The starting design is a 124-residue nanobody that sits against a largely helical face of its target, a Ner winged helix-turn-helix DNA-binding domain-containing protein from Acetobacteraceae. All structures and binding outcomes here are predictions, with no measurements behind them.

Target sequence: MSESSNPRQPSRKLTEHEAVIIINRIKGREFQNRIAADFDVNPGRISDIKMGRLYPHLPRPPHWTWPKKTD

Starting design: EVQLLESGGGEVQPGGSLRLSCAASGFTVSTADMSWYRQAPGKQREWVSTIFSNGFTFYAESVKGRFTISRDNAKNTLYLQMSSLRAEDTAVYYCARFTLIRRGGGPYRISHVWGQGTLVTVKP

The two are predicted to dock like this:
């Protein structure tokens, strides 16, 4: 039998470069649900990147701050 | 017009070093998001390193600790300093400027402007 992803496809897998872009956007205070929608992935994948579960070798900035007002 | 011109490739022994350059015109490197990619024969183009306009740098796991991305704003040039080179680093290296684009209401995709590439050969 052939493996099928019907009826519903899971989120696509994020590339290493996309993960880097996402880390940079989280640093820029964008909300994770918005980022997930922008890259067509489940929000859980964004959390996996943020928490280091996916691509753990990538640095997370030492001044990692949660969303604040932007000026 | 936006142009990227790579140079600095060549033949090197294992453990050796090279510095690649990417001269940019038509935009300011310091205000752009820039990357290096590489493509070995018979393989897909592989992400190597990124420097964002805000100065943050990131590296693929395969090159972390051996390669350093940097830029010289006065020369409008992006660099990749490669050290501890291995045979698996043999590839054509490409400089790229990237942006996120969106077609209609769909998800963002990475759009690249590529240079022509410079060949790095690490002898086995």
């Amino acid at each position: 039998m052939s493996e099928s992803s019907n009826p519903r496809q899971p989120s696509r897998k994020l590339t290493e470069h996309e993960a880097v872009i996402i880390i940079n956007r989280i640093k820029g205070r964008e909300f994770q649900n918005r980022i997930a929608a922008d890259f067509d992935v489940n929000p859980g994948r964004i959390s996996d990147i943020k928490m280091g579960r996916l691509y753990p070798h990538l640095p997370r900035p030492p001044h990692w701050t949660w969303p604040k007002k932007t000026d | 017009e936006v142009q990227l011109l790579e140079s600095g490739g060549g033949e090197v022994q294992p453990g050796g070093s090279l510095r690649l350059s990417c001269a940019a015109s038509g935009f300011t490197v310091s205000t752009a998001d820039m990357s290096w990619y590489r493509q070995a024969p018979g393989k897909q183009r592989e992400w190597v390193s990124t420097i964002f306009s805000n100065g943050f740098t990131f590296y693929a796991e395969s090159v972390k600790g051996r390669f350093t991305i940097s830029r010289d704003n006065a020369k409008n040039t992006l660099y990749l300093q490669m050290s501890s080179l291995r045979a698996e680093d043999t590839a054509v290296y490409y400089c790229a400027r990237f942006t996120l684009i969106r077609r209609g209401g769909g998800p963002y995709r990475i759009s690249h402007v590529w240079g022509q590439g410079t060949l790095v050969t690490v002898k086995p």

The binder surrounds target His17 with hydrogen bonds from Ser35, Tyr37 and Thr50 and packing from Trp47, Phe98 and Ile110. In CDR2, Phe52 and Phe58 cover a hydrophobic strip formed by target Val20, Ile21 and Ile23. CDR3 reaches target Asp38, Phe39 and Asp40, while framework Glu61 and Lys64 hold target His57. Each candidate is compared with its parent, the best design so far.

## Candidate 1: positions 57 and 102

Tyrosine goes in place of Thr57 and lysine in place of Arg102. The old residues only graze target Pro59 and Asp38, respectively. These edits leave predicted binding about as is, and the parent stays. Tyr57 and neighbouring Phe56 now touch target Trp66, with no evident net benefit.

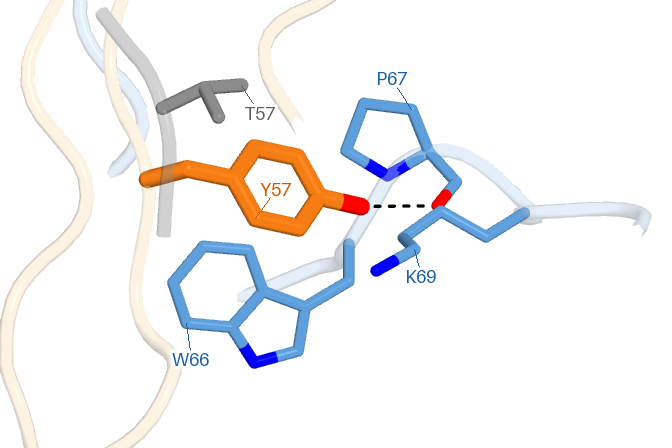
Tyrosine (orange) in place of Thr57 (gray), with target Trp66, Pro67 and Lys69 (blue). Throughout, dashed lines are the polar contacts of just the one model drawn; some don't hold up in repeat predictions, and the text doesn't count them.

## Candidate 2: positions 56 and 58

Aspartate goes in place of Phe56, which rests on target Lys27, and histidine in place of Phe58, which covers target Val20, Ile23 and Pro59. The pair seems to leave computed affinity intact and is not kept. Asp56 forms a salt bridge with target Lys27, but His58 retains only target Val20, and binder Asn54 loses its hydrogen bond. Gain and losses may cancel.

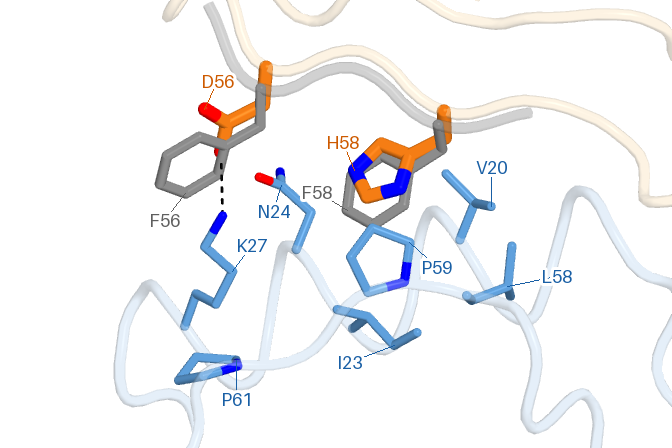
Aspartate and histidine in place of Phe56 and Phe58, with target Val20, Ile23 and Lys27.

## Candidate 3: positions 56 and 58

Glutamine in place of Phe56 and isoleucine in place of Phe58 alter the same contacts. Scoring suggests poorer binding, so the parent stays. No reliable pose emerges, though removing both rings plausibly costs too much packing.

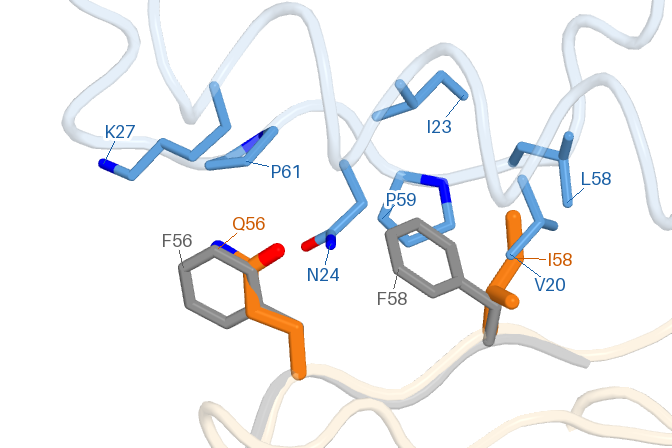
Glutamine and isoleucine in place of Phe56 and Phe58, overlaid on the parent's pose near target Ile23 and Lys27.

## Candidate 4: positions 52 and 56

Tyrosine goes in place of both Phe52, which covers target Val20, Ile21 and Asn24, and Phe56, beside target Lys27. The change decreases predicted affinity and is dropped. The modelled complex is too uncertain to show which added hydroxyl matters.

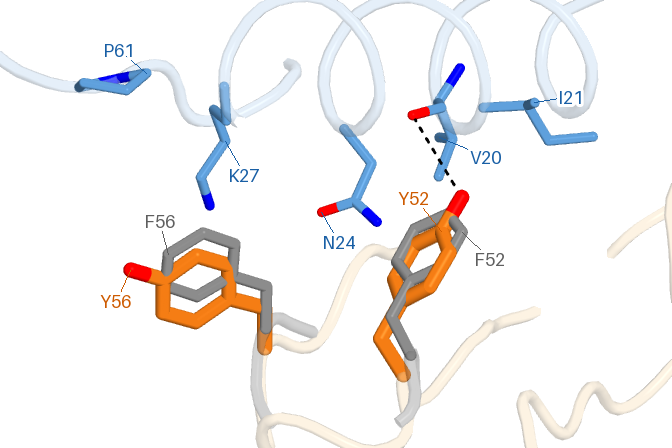
Tyrosines in place of Phe52 and Phe56, with target Val20, Asn24 and Lys27.

## Candidate 5: positions 35 and 110

Asparagine goes in place of Ser35, hydrogen-bonded to target His17, and leucine in place of Ile110, against target His17 and Ile21. The binder is expected to bind about as tightly, and the parent stays. Both new residues still engage target His17, which may offset small losses, including binder Thr50's hydrogen bond.

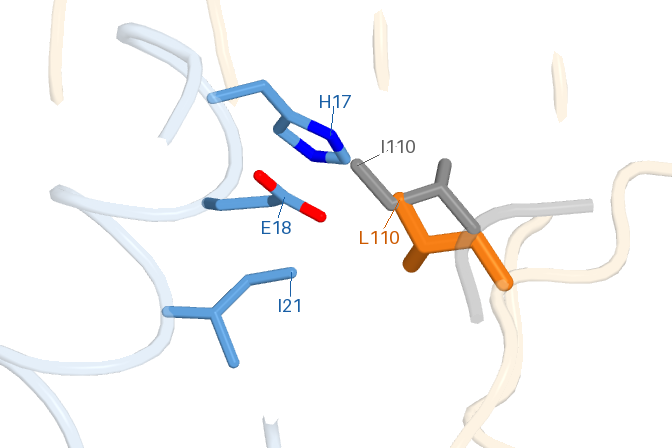
Leucine in place of Ile110, with target His17, Glu18 and Ile21.

## Candidate 6: position 108

Leucine goes in place of Tyr108, which lies against target Asp38 and bonds to it backbone to backbone. This edit strengthens predicted binding and is carried forward. Leu108 makes the same contacts, so they do not explain the gain.

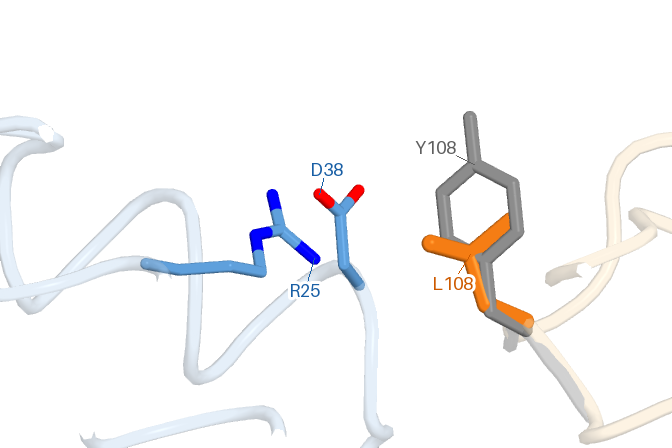
Leucine in place of Tyr108, with the old binder overlaid on the new pose near target Arg25 and Asp38.

## Candidate 7: positions 54 and 109

Tyrosine goes in place of Asn54, hydrogen-bonded to target Asn24, and proline in place of Arg109, near the like charge of target Arg12. The pair seems to diminish computed affinity and is dropped. Tyr54 finds no lasting partner. Pro109 meets target Phe39, but binder Leu108 lets go of target Asp38, perhaps because proline reshapes the loop. Either edit could be responsible.

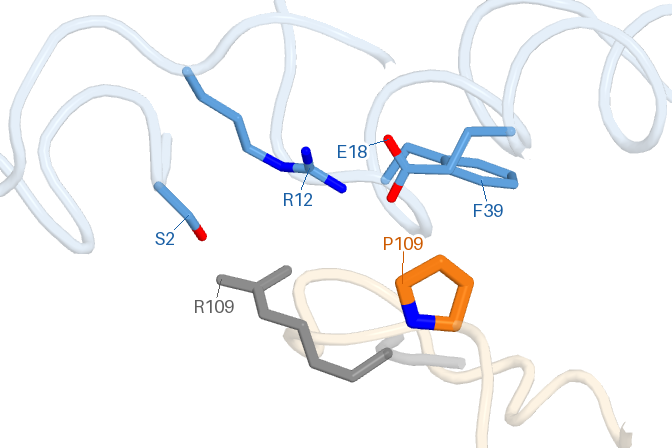
Proline in place of Arg109, with target Arg12, Glu18 and Phe39.

## Candidate 8: positions 58 and 98

Arginine goes in place of Phe58, on the hydrophobic strip, and histidine in place of Phe98, against target His17 and Ile21. Scoring suggests far poorer binding, and the parent stays. The binder cannot be placed reliably, but charged or polar groups probably suit these largely nonpolar sites badly.

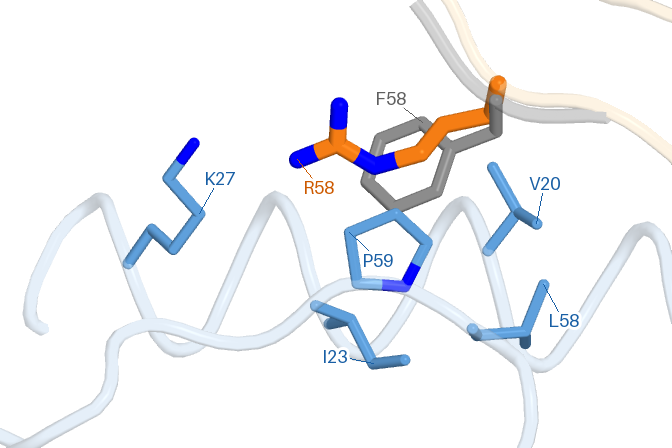
Arginine in place of Phe58, with target Val20, Ile23 and Lys27.

## Candidate 9: positions 58 and 108

Tryptophan goes in place of Phe58, on the strip, and histidine in place of Leu108, on target Asp38. The change decreases modelled affinity and is dropped. Trp58 additionally reaches target Lys27, and the His108 backbone bonds to target Arg12. However, binder Asn54 loses its hydrogen bond and binder Arg102 a salt bridge to target Asp38, which may outweigh the additions.

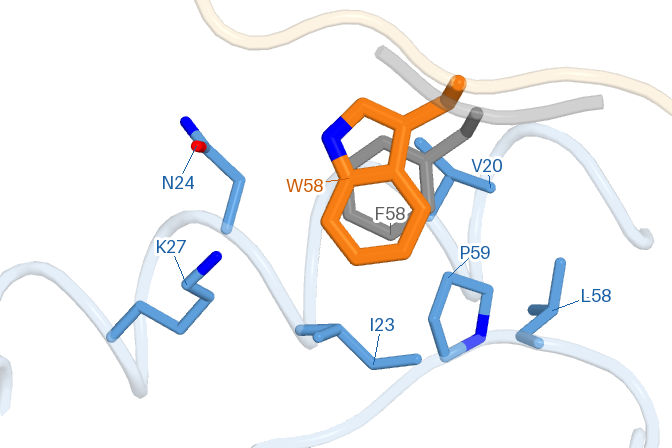
Tryptophan in place of Phe58, with target Val20, Ile23, Lys27 and Pro59.

## Candidate 10: position 30

Arginine goes in place of Ser30, a CDR1 residue with no stable hold on the target. The prediction has the binder binding about as tightly, so the parent stays. Arg30 also finds no partner, suggesting that this position lies outside the interface.

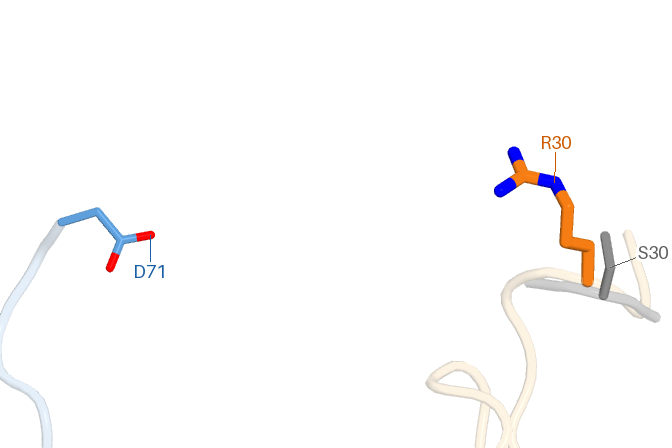
Arginine in place of Ser30, with target Asp71.

## Candidate 11: positions 56 and 112

Tryptophan goes in place of Phe56, on target Lys27, and phenylalanine in place of His112, which just brushes target His17. These edits strengthen predicted binding, and both are carried forward. Trp56 spans target Ile23, Lys27 and Pro61, while Phe112 settles against target His17. Broader packing at either site could explain the gain.

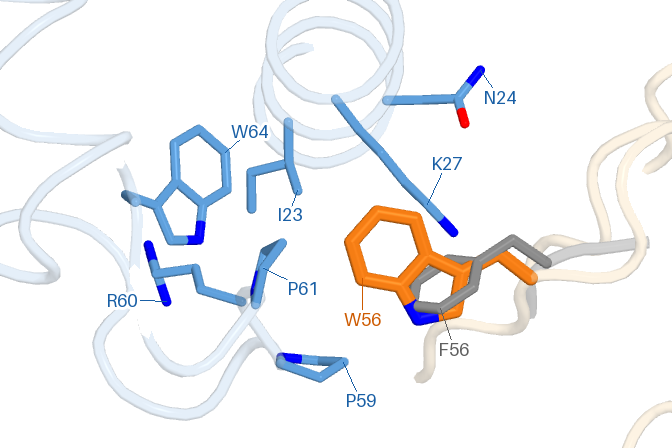
Tryptophan in place of Phe56, with target Ile23, Lys27 and Pro61.

## Candidate 12: position 52

Tyrosine goes in place of Phe52, over target Val20, Ile21 and Asn24. On its own, this edit seems to diminish computed affinity and is dropped. Tyr52 hydrogen-bonds to target Asn24 but leaves target Ile21, and binder Ser35 and Asn54 lose their hydrogen bonds. The hydroxyl apparently disturbs a close fit.

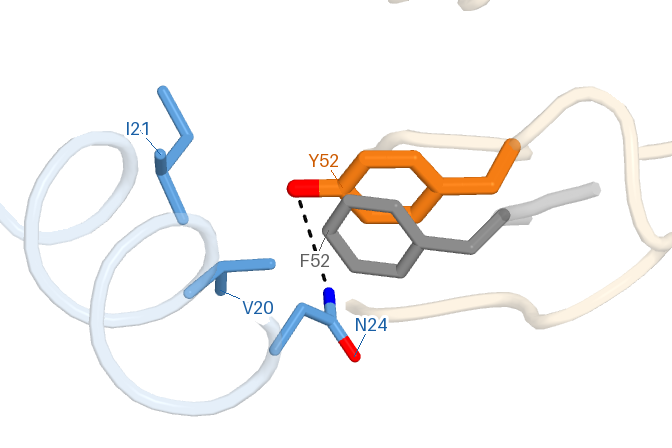
Tyrosine in place of Phe52, with target Val20, Ile21 and Asn24.

## Candidate 13: positions 35 and 56

Glutamine goes in place of Ser35, bonded to target His17, and leucine in place of Trp56, across target Ile23, Lys27 and Pro61. Scoring suggests poorer binding, and the parent stays. Leu56 touches only target Lys27. Gln35 keeps its bond but may crowd binder Tyr37 and Thr50, which each lose a contact with target His17.

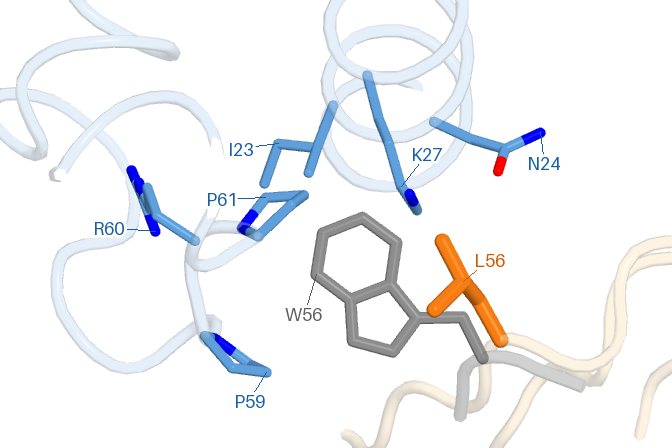
Leucine in place of Trp56, with target Ile23, Lys27 and Pro61.

## Candidate 14: positions 100 and 108

Tyrosine goes in place of Leu100, on target Ile21, and serine in place of Leu108, on target Asp38. The change does not appreciably alter predicted affinity and is not kept. Both residues retain their partners, which may explain the tolerance, and Ser108 adds a hydrogen bond to the backbone of target Asp38.

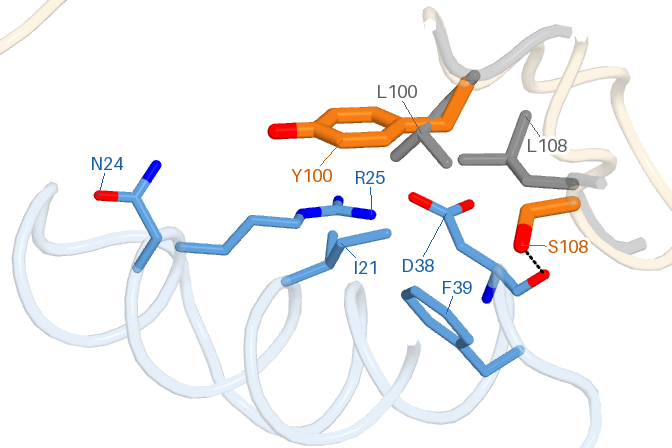
Tyrosine and serine in place of Leu100 and Leu108, with target Ile21 and Asp38.

## Candidate 15: positions 56 and 107

Aspartate goes in place of Trp56, across target Ile23, Lys27 and Pro61, and tyrosine in place of Pro107, against target Asp40. The binder is expected to bind more tightly, and both edits are carried forward. Asp56 forms a salt bridge with target Lys27, and Tyr107 adds a hydrogen bond to target Asp40. Together these seem to outweigh the loss of the tryptophan's packing and binder Asn54's hydrogen bond.

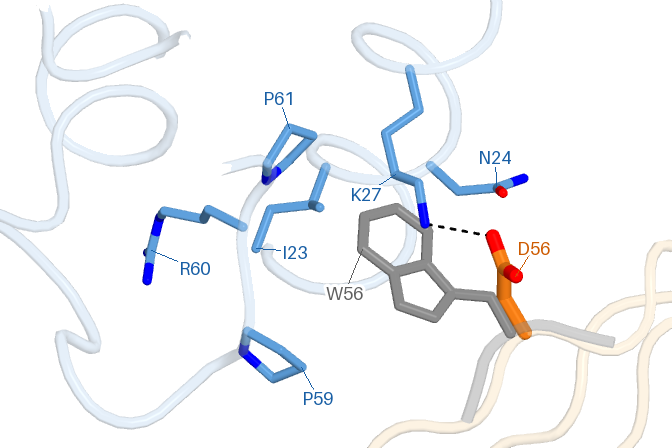
Aspartate in place of Trp56, with target Ile23, Lys27 and Arg60.

## Candidate 16: positions 32 and 107

Serine goes in place of Ala32, which has no regular target partner, and proline in place of Tyr107, bonded to target Asp40. These edits leave predicted binding about as is, and the parent stays. Ser32 remains unengaged, and Pro107 touches target Asp40 without the hydrogen bond. This hints that Asp56 supplies most of the previous gain, provided Ser32 is neutral.

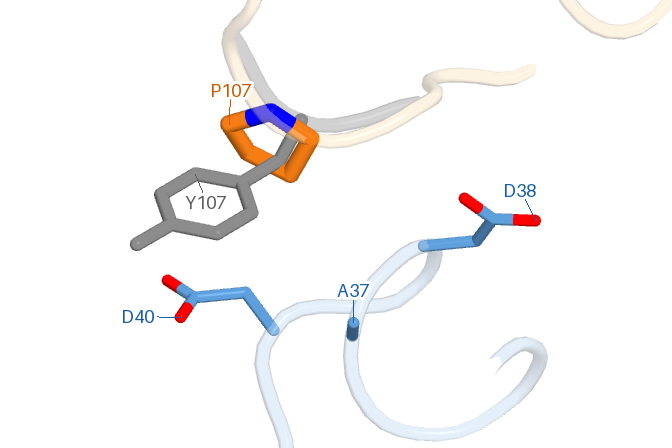
Proline in place of Tyr107, with target Ala37, Asp38 and Asp40.

## The resulting design and what the target wants

Candidate 15 is the best overall and is predicted to bind far better than the starting design. It differs from the start by Asp56, Tyr107, Leu108 and Phe112.

Final design: EVQLLESGGGEVQPGGSLRLSCAASGFTVSTADMSWYRQAPGKQREWVSTIFSNGDTFYAESVKGRFTISRDNAKNTLYLQMSSLRAEDTAVYYCARFTLIRRGGGYLRISFVWGQGTLVTVKP

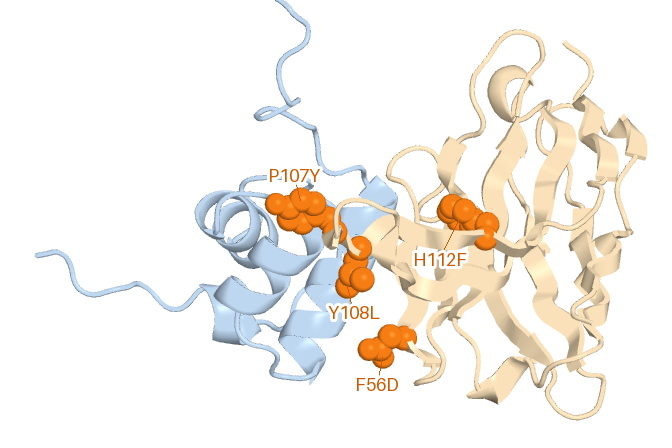
The final complex, with the target pale blue, the binder pale orange and side chains that differ from the start as orange spheres.

The predictions favor a binder that encloses target His17 and covers the adjoining hydrophobic strip. That means hydrogen bonds from binder Ser35, Tyr37 and Thr50, nonpolar packing from Trp47, Phe98, Ile110 and Phe112, and phenylalanine at positions 52 and 58.

At binder position 56 they favor aspartate facing target Lys27, with tryptophan as a packing alternative, although neither is tested alone. In CDR3 they favor keeping the backbone bond from position 108 to target Asp38. Leucine outranks tyrosine there, serine is tolerated alongside Tyr100, and position 107 accepts tyrosine or proline.

The predictions argue against tyrosine at binder position 52. On the evidence of paired edits, they also discourage arginine at 58 with histidine at 98, glutamine or leucine at 56, and proline at 109. A new contact is a poor guide unless the surrounding ones are checked as well.